Nanobody edits against the general secretion pathway protein GspG

The target was GspG from an unclassified Acidobacteriota bacterium: MLRSTPRLILSFFISTALIGCCQLSPTRAKEDVLRQDLKTLRDEIDNYTRDKEKRPTSLQDLVDSGYLRKIPKDPFTGSADTWRIEDADRPISLDETEPGISNVHSGSNRVGTDGTRYSTW

The starting nanobody, numbered sequentially along its chain, was: EVQLVESGGGQVETGGSLRLSCQASGSASLIISYAWFRQRPGKEREFVATIDVADGSTTYGSSVKGRFTISRDNAKSTVYLQMNSLKPEDTAVYYCYAETLYTNSWGQGTQVTVSS

Backbone model:
């Protein structure tokens, strides 16, 4: 009884603790969305660039060309208009005068759960 | 809740300068960063500049770097955008933006028109 009861109680406690530890916080859920949005945007910038042999000049170019259905909302700003665009240093080809977009970042300067700012991800 | 009111917009000639102000009120002491965004005619809203309240670090959009300067006065809960060497392409509605740990706020915008 005593050996069974301590193991059963400990087992229940461990199971409860693990369930509690596995629950996503609202912040971590938004962080997962942000990571996926950044990946999607960067992948489609790369796909556009490879296919067109020039970089997009705006995120809207990705939508207009069919690479995205819509520009996602940044989960920490709540807006699709707050993405920070990073231009390349130089055009990808001799035929282009504008460098175009090479990267994108969150519009939020909040510090994430890993201690880094979202705008640096 | 944070409220933001922009001022200082107007009309200026190419090559001129203008200084925008944004007054924060309400929970303004909780603000961790300010930013300016703009919306040019027929375009989506775009990032212009941001300043961190704690360390004063700044980041600028590539089209304004070297011409625009963001600054702040913590005592007045005010952020500024000094715009120099203005071009017709800078014609836009300029929006103040503030971020706390949990909330985001937008101003209603101020029009800047750069004539040739």
């Amino acid at each position: 009884m005593l050996r069974s009861t301590p193991r059963l109680i400990l087992s229940f406690f461990i199971s409860t603790a693990l369930i509690g530890c596995c629950q996503l916080s609202p912040t971590r859920a938004k962080e997962d969305v942000l990571r996926q949005d950044l990946k999607t945007l960067r992948d489609e910038i790369d796909n556009y660039t490879r296919d067109k042999e020039k970089r997009p000049t705006s995120l809207q170019d990705l939508v207009d060309s069919g690479y995205l259905r819509k520009i996602p909302k940044d989960p920490f700003t709540g807006s699709a208009d707050t993405w920070r665009i990073e231009d390349a240093d130089r055009p990808i080809s001799l035929d282009e005068t504008e460098p175009g977009i090479s990267n994108v970042h969150s519009g939020s300067n909040r510090v994430g759960t890993d201690g880094t700012r979202y705008s640096t991800w | 809740e944070v409220q933001l009111v922009e001022s200082g917009g107007g009309q200026v000639e190419t090559g001129g300068s203008l200084r925008l102000s944004c007054q924060a009120s309400g929970s303004a002491s909780l603000i961790i960063s300010y930013a300016w965004f703009r919306q040019r005619p027929g375009k989506e809203r775009e990032f212009v500049a941001t300043i961190d309240v704690a360390d004063g670090s700044t980041t600028y959009g590539s089209s304004v770097k070297g011409r625009f300067t963001i600054s702040r006065d913590n005592a007045k809960s005010t952020v500024y955008l000094q715009m120099n060497s203005l071009k017709p392409e800078d014609t836009a509605v300029y929006y103040c933006y503030a971020e706390t740990l949990y909330t985001n706020s937008w101003g209603q915008g101020t029009q800047v028109t750069v004539s040739s």

Every structure and binding effect described here was predicted by computation, and none was measured.

The first variant, S33L in CDR1, was strongly disfavored by the calculation. The binder's S33 had rested against the target's N109, and with leucine there the complex could no longer be placed reliably. The site may have little room for a larger side chain.

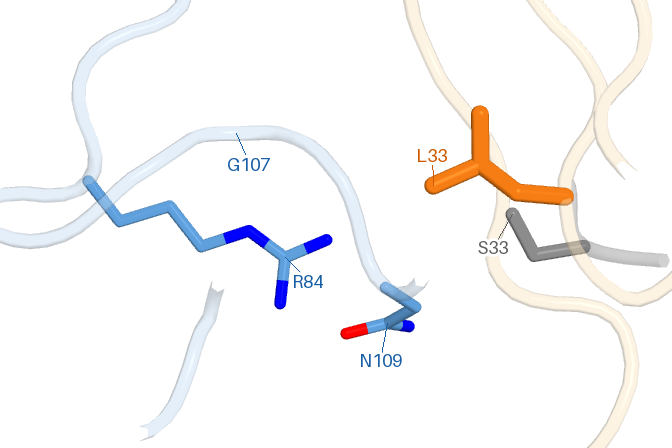
S33L is shown near the target's R84, G107 and N109, with the old side chain gray, the new one orange and target residues blue. These views use one predicted model apiece and draw its polar contacts as dashes; only those that persist from model to model count as bonds in the text.

Y102L, in CDR3, made no appreciable difference. The tyrosine had only grazed the target's R110, whereas the leucine hydrogen-bonded to it through the backbone. That bond brought no evident benefit, and the starting design remained the incumbent.

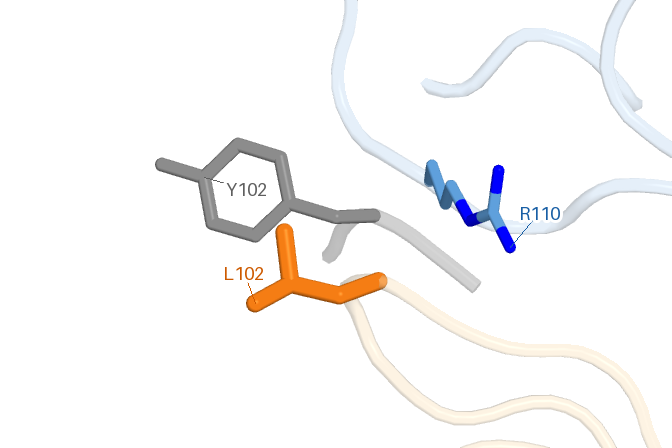
Y102L is shown with the target's R110.

The calculation strongly disfavored D52E/Y102D/T103W. D52, in CDR2, had formed a salt bridge with the target's R117, and the backbone of T103 had bonded to R110. The edits lengthened the acid, added another at 102 and introduced a bulky indole. No convincing pose emerged, and the blame could not be apportioned.

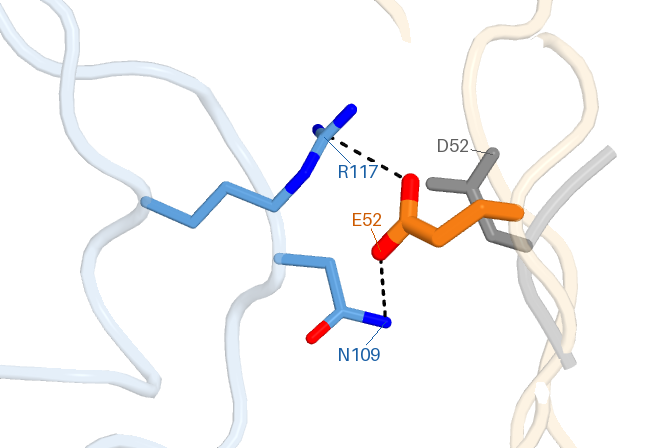
D52E is shown with the target's N109 and R117.

S33Y was also strongly disfavored, leaving the binding mode uncertain. Tyrosine kept a hydroxyl but carried it on a large ring. Its resemblance in outcome to leucine suggested that the position facing the target's N109 needed to stay small.

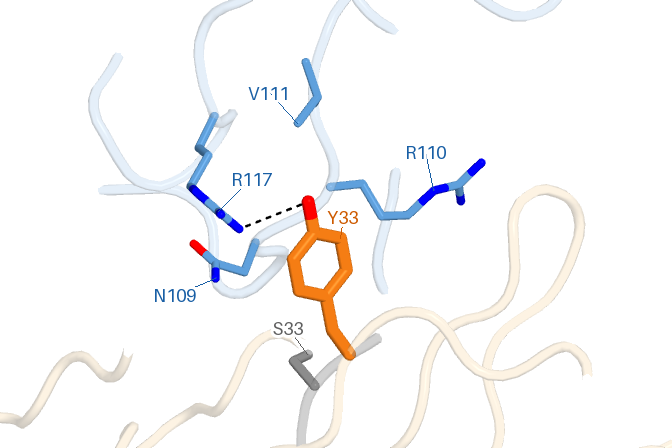
S33Y is shown among the target's N109, R110, V111 and R117.

I31V/Y102L/N104D fared far worse than the incumbent and gave no dependable pose. I31 had made no lasting contact, while N104 had hydrogen-bonded to the target's R110 and the backbone of F76 and T77. Aspartate cannot donate hydrogen bonds as asparagine does, which may have mattered. Y102L had been tolerated alone, but the other two edits were not separated.

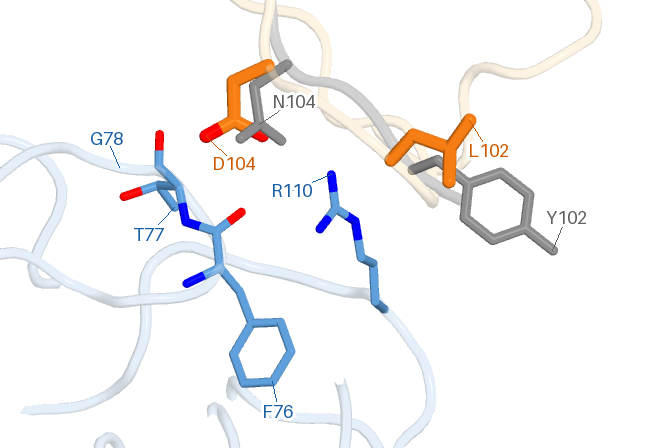
N104D and Y102L are overlaid on the incumbent's pose near the target's F76, T77, G78 and R110.

The calculation was indifferent to Y97F. The binder's tyrosine had brushed the target's T77 and G107, and without the hydroxyl the ring settled against T82. Elsewhere, R45 lost its packing on the target's D81, T103 its backbone bond to R110, and N104 its bond to the F76 backbone. Gain and losses may have cancelled, and the edit was not kept.

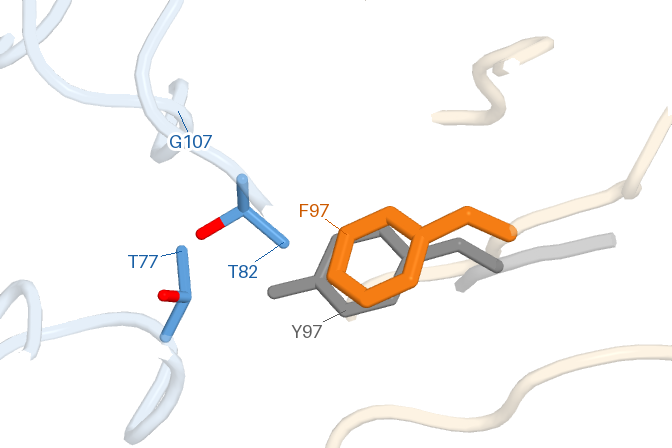
Y97F is shown with the target's T77, T82 and G107.

L101I was disfavored. L101 had bonded to the target's R110 through its backbone, and the isoleucine variant had no well-defined pose. Branching next to the main chain may have disturbed the shape of CDR3, although the contacts did not establish this.

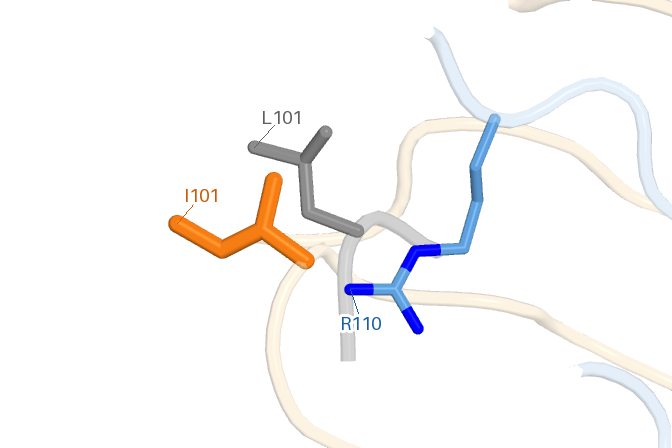
L101I is shown with the target's R110.

I32L/S33G/E99Y was heavily disfavored by the calculation. I32 and S33 had lain against the target's R110 and N109, respectively. E99 had hydrogen-bonded to S108 and the N109 backbone and formed a salt bridge with R110. Replacing that carboxylate with a neutral ring could explain why no reliable complex was found, but the CDR1 edits may have contributed.

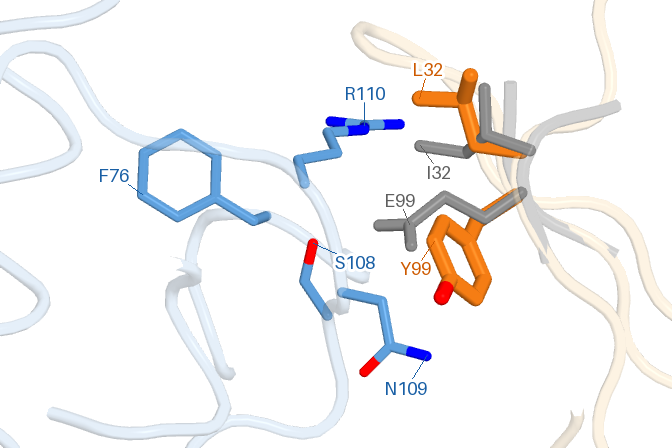
E99Y and I32L are overlaid on the incumbent's pose near the target's F76, S108, N109 and R110.

Y102K, too, was strongly disfavored, and its pose was unresolved. The edit put a positive charge near the target's R110, so repulsion was one possible cause. The tyrosine's marginal contact could hardly account for so large an effect.

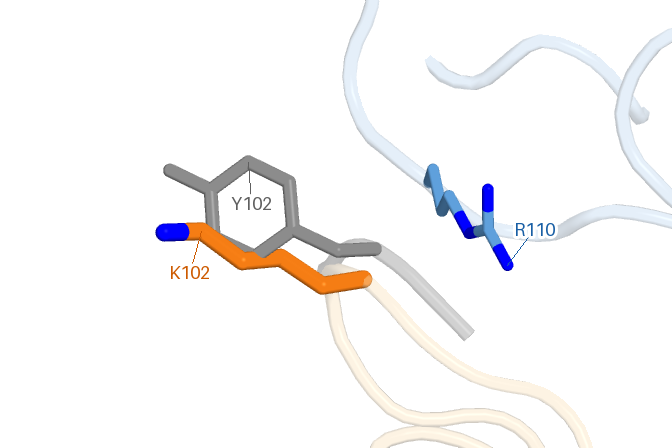
Y102K is shown with the target's R110.

The calculation disfavored D52G/Y97H/T100E. Glycine removed the side chain that had paired with the target's R117, histidine put a smaller, more polar ring near T77, and glutamate added charge where the backbone had bonded to R110. With no trustworthy pose, none could be singled out.

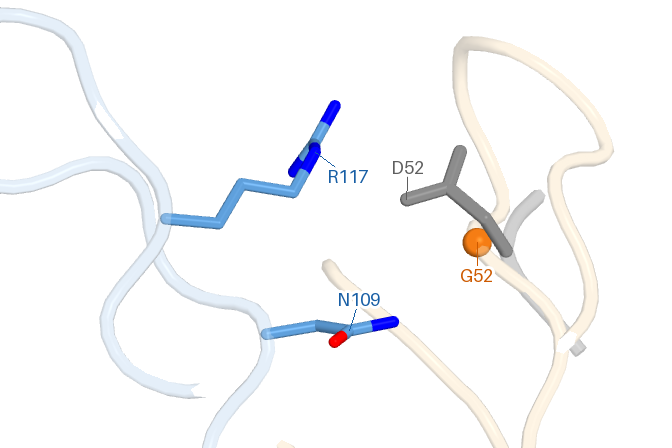
D52G is shown with the target's N109 and R117.

I32F was favored by the calculation and became the incumbent. Isoleucine had packed against the target's R110 alone, but phenylalanine reached N109 as well, and the neighboring S33 gained a hydrogen bond to N109. A flat ring suits the planar ends of arginine and asparagine, which probably outweighed the loss of E99's packing and T103's backbone bond with R110.

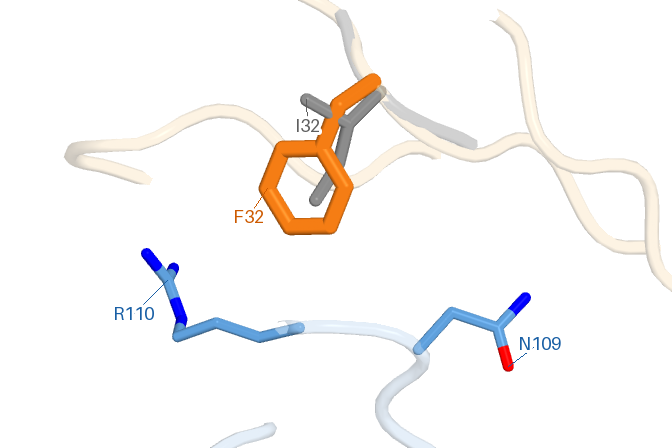
I32F is shown with the target's N109 and R110.

On this new background, Y102V was strongly disfavored and could not be docked with confidence. Y102 still made only glancing contact with the target's R110, so the contacts offered no explanation. Since leucine had been tolerated earlier, whereas lysine and valine were not, the position may have affected how the loop folded.

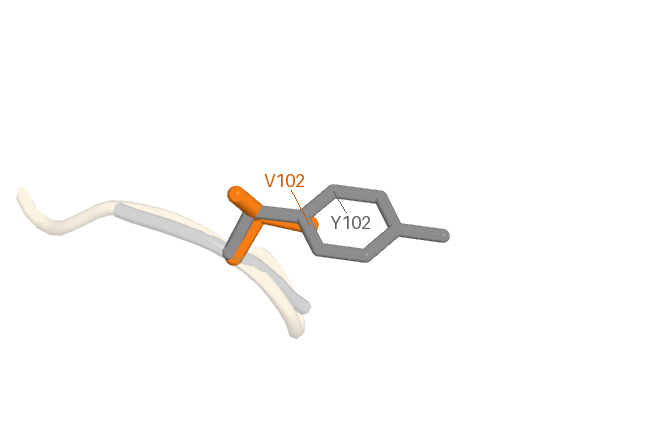
Y102V is shown with no target residue close enough to draw.

Y97F, now alongside F32, was again neutral. This time the ring packed against the target's T77, which the tyrosine had merely brushed. The hydroxyl appeared dispensable, but removing it was not enough to displace the incumbent.

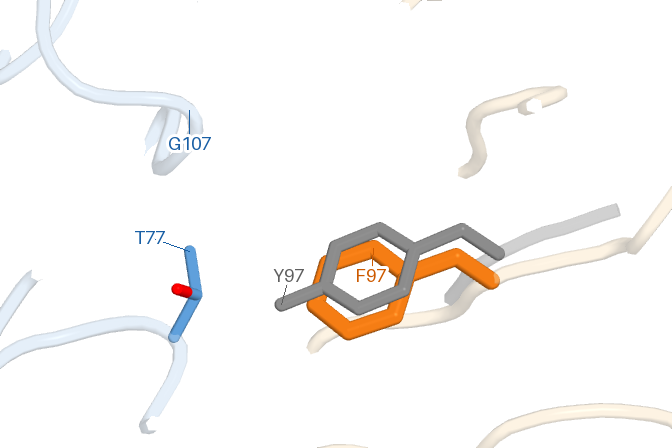
Y97F is shown with the target's T77 and G107.

S33N/E99Y/N104L was sharply disfavored, with no credible pose. It changed the binder side chains that had hydrogen-bonded to the target's N109, S108 and F76 backbone. The outcome fitted the earlier trouble with larger residues at 33 and tyrosine at 99, so it said little about leucine at 104.

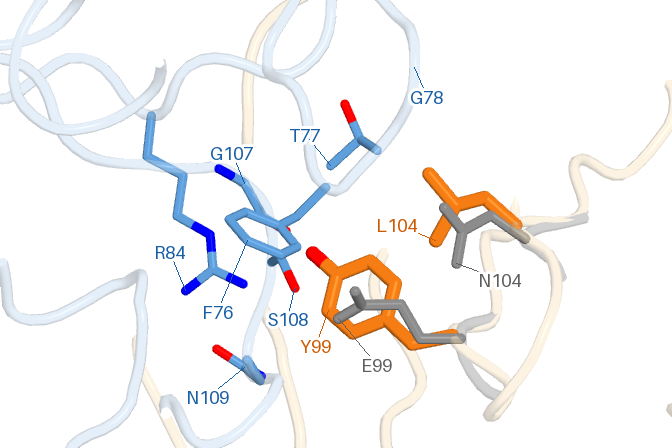
E99Y and N104L are overlaid on the incumbent's pose near the target's F76, T77, S108 and N109.

The calculation strongly favored D52I/Y97F/N104V, and all three edits joined F32 in the incumbent. Isoleucine gave up the salt bridge to the target's R117 but packed against both R117 and N109. Valine exchanged the hydrogen bond to the F76 backbone for packing on T77, which F97 also contacted. The binder's D55 lost its own salt bridge to R117, and T100 its backbone bond to R110.

Close nonpolar packing apparently repaid these losses, perhaps because exposed polar pairs must compete with water. Y97F had been neutral alone, which pointed to the other edits or the combination without isolating either.

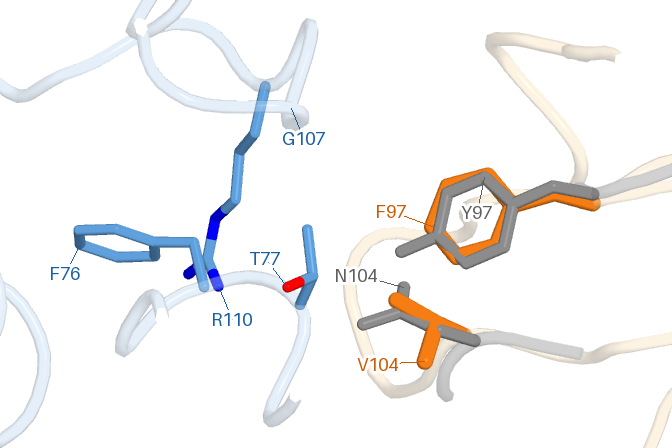
N104V and Y97F are shown with the target's F76, T77, G107 and R110.

I52V/F97I/E99D was strongly disfavored despite its conservative look. It trimmed the binder's side chain against the target's N109 and R117, removed the ring against T77, and shortened the acid that reached S108 and the N109 backbone. The complex became uncertain, possibly because these contacts depended on reach as well as chemistry.

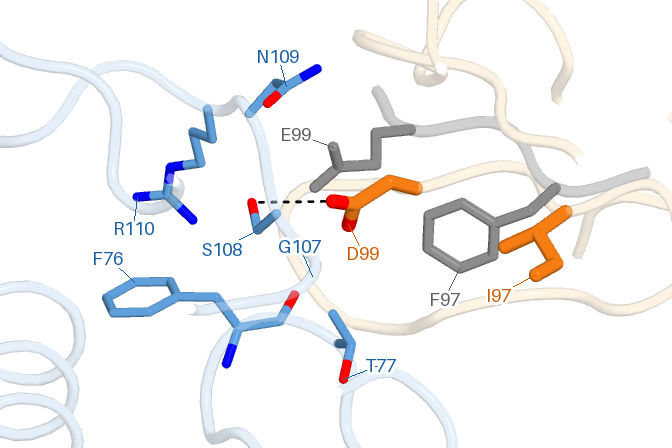
E99D and F97I are shown near the target's F76, T77, S108 and N109.

I52E/F97S/E99L was likewise strongly disfavored and yielded no reliable pose. Restoring an acid near the target's R117 did not rescue a variant that had lost both the ring against T77 and the hydrogen-bonding side chain at 99. The individual costs remained unknown.

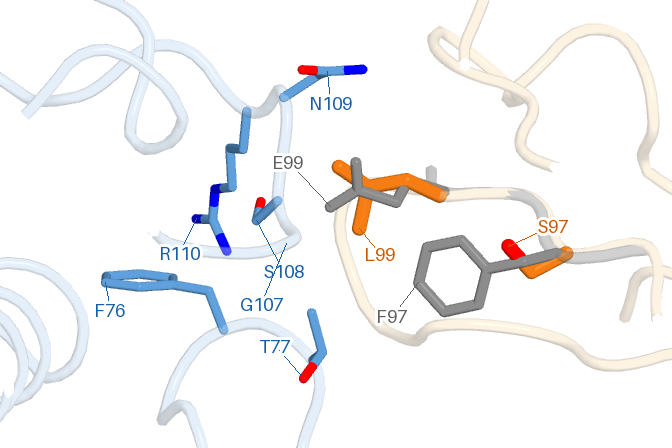
E99L and F97S are overlaid on the incumbent's pose near the target's F76, T77, S108 and N109.

The best design overall carried I32F/D52I/Y97F/N104V. The calculation strongly favored it over the start and modelled its interface with confidence.

Its sequence was: EVQLVESGGGQVETGGSLRLSCQASGSASLIFSYAWFRQRPGKEREFVATIIVADGSTTYGSSVKGRFTISRDNAKSTVYLQMNSLKPEDTAVYYCFAETLYTVSWGQGTQVTVSS

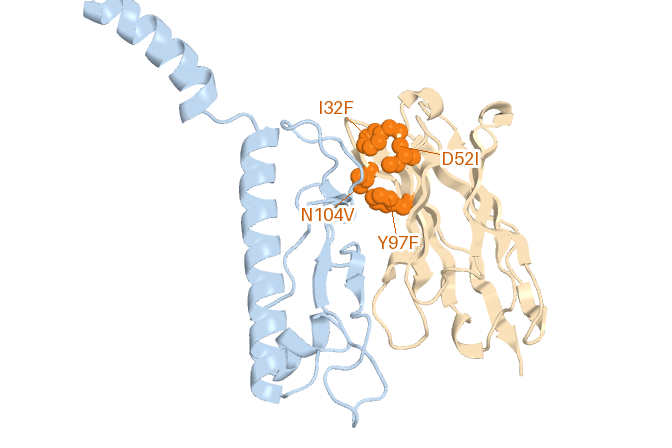
The final complex is shown with the target pale blue, the binder pale orange and the side chains that differ from the start as orange spheres.

For this target, the predictions favored covering the loop residues N109, R110 and R117 with nonpolar side chains while keeping selected hydrogen bonds. The binder's aromatic F32 lay over N109 and R110, the only edit to improve the prediction by itself, and I52 spanned N109 and R117. The small hydroxyl residues S33 and T50 hydrogen-bonded to N109, while E99 bonded to S108 and the N109 backbone. At the target's T77, the preferred combination was a ring at binder position 97 and valine at 104.

The framework supplied the rest, though it was never varied. F37 and W106 packed on the target's T82, R45 on D81, and F47, with CDR2's T50, on R84. S62 hydrogen-bonded to D87, and E44 remained close to the like-charged D81.

The predictions argued against bulk at binder position 33, isoleucine at 101, and lysine or valine at 102. Every variant that replaced E99 was also disfavored, although always with other edits present. Salt bridges to the target's arginines were not a requirement, since the best predicted binder had given up those to R117.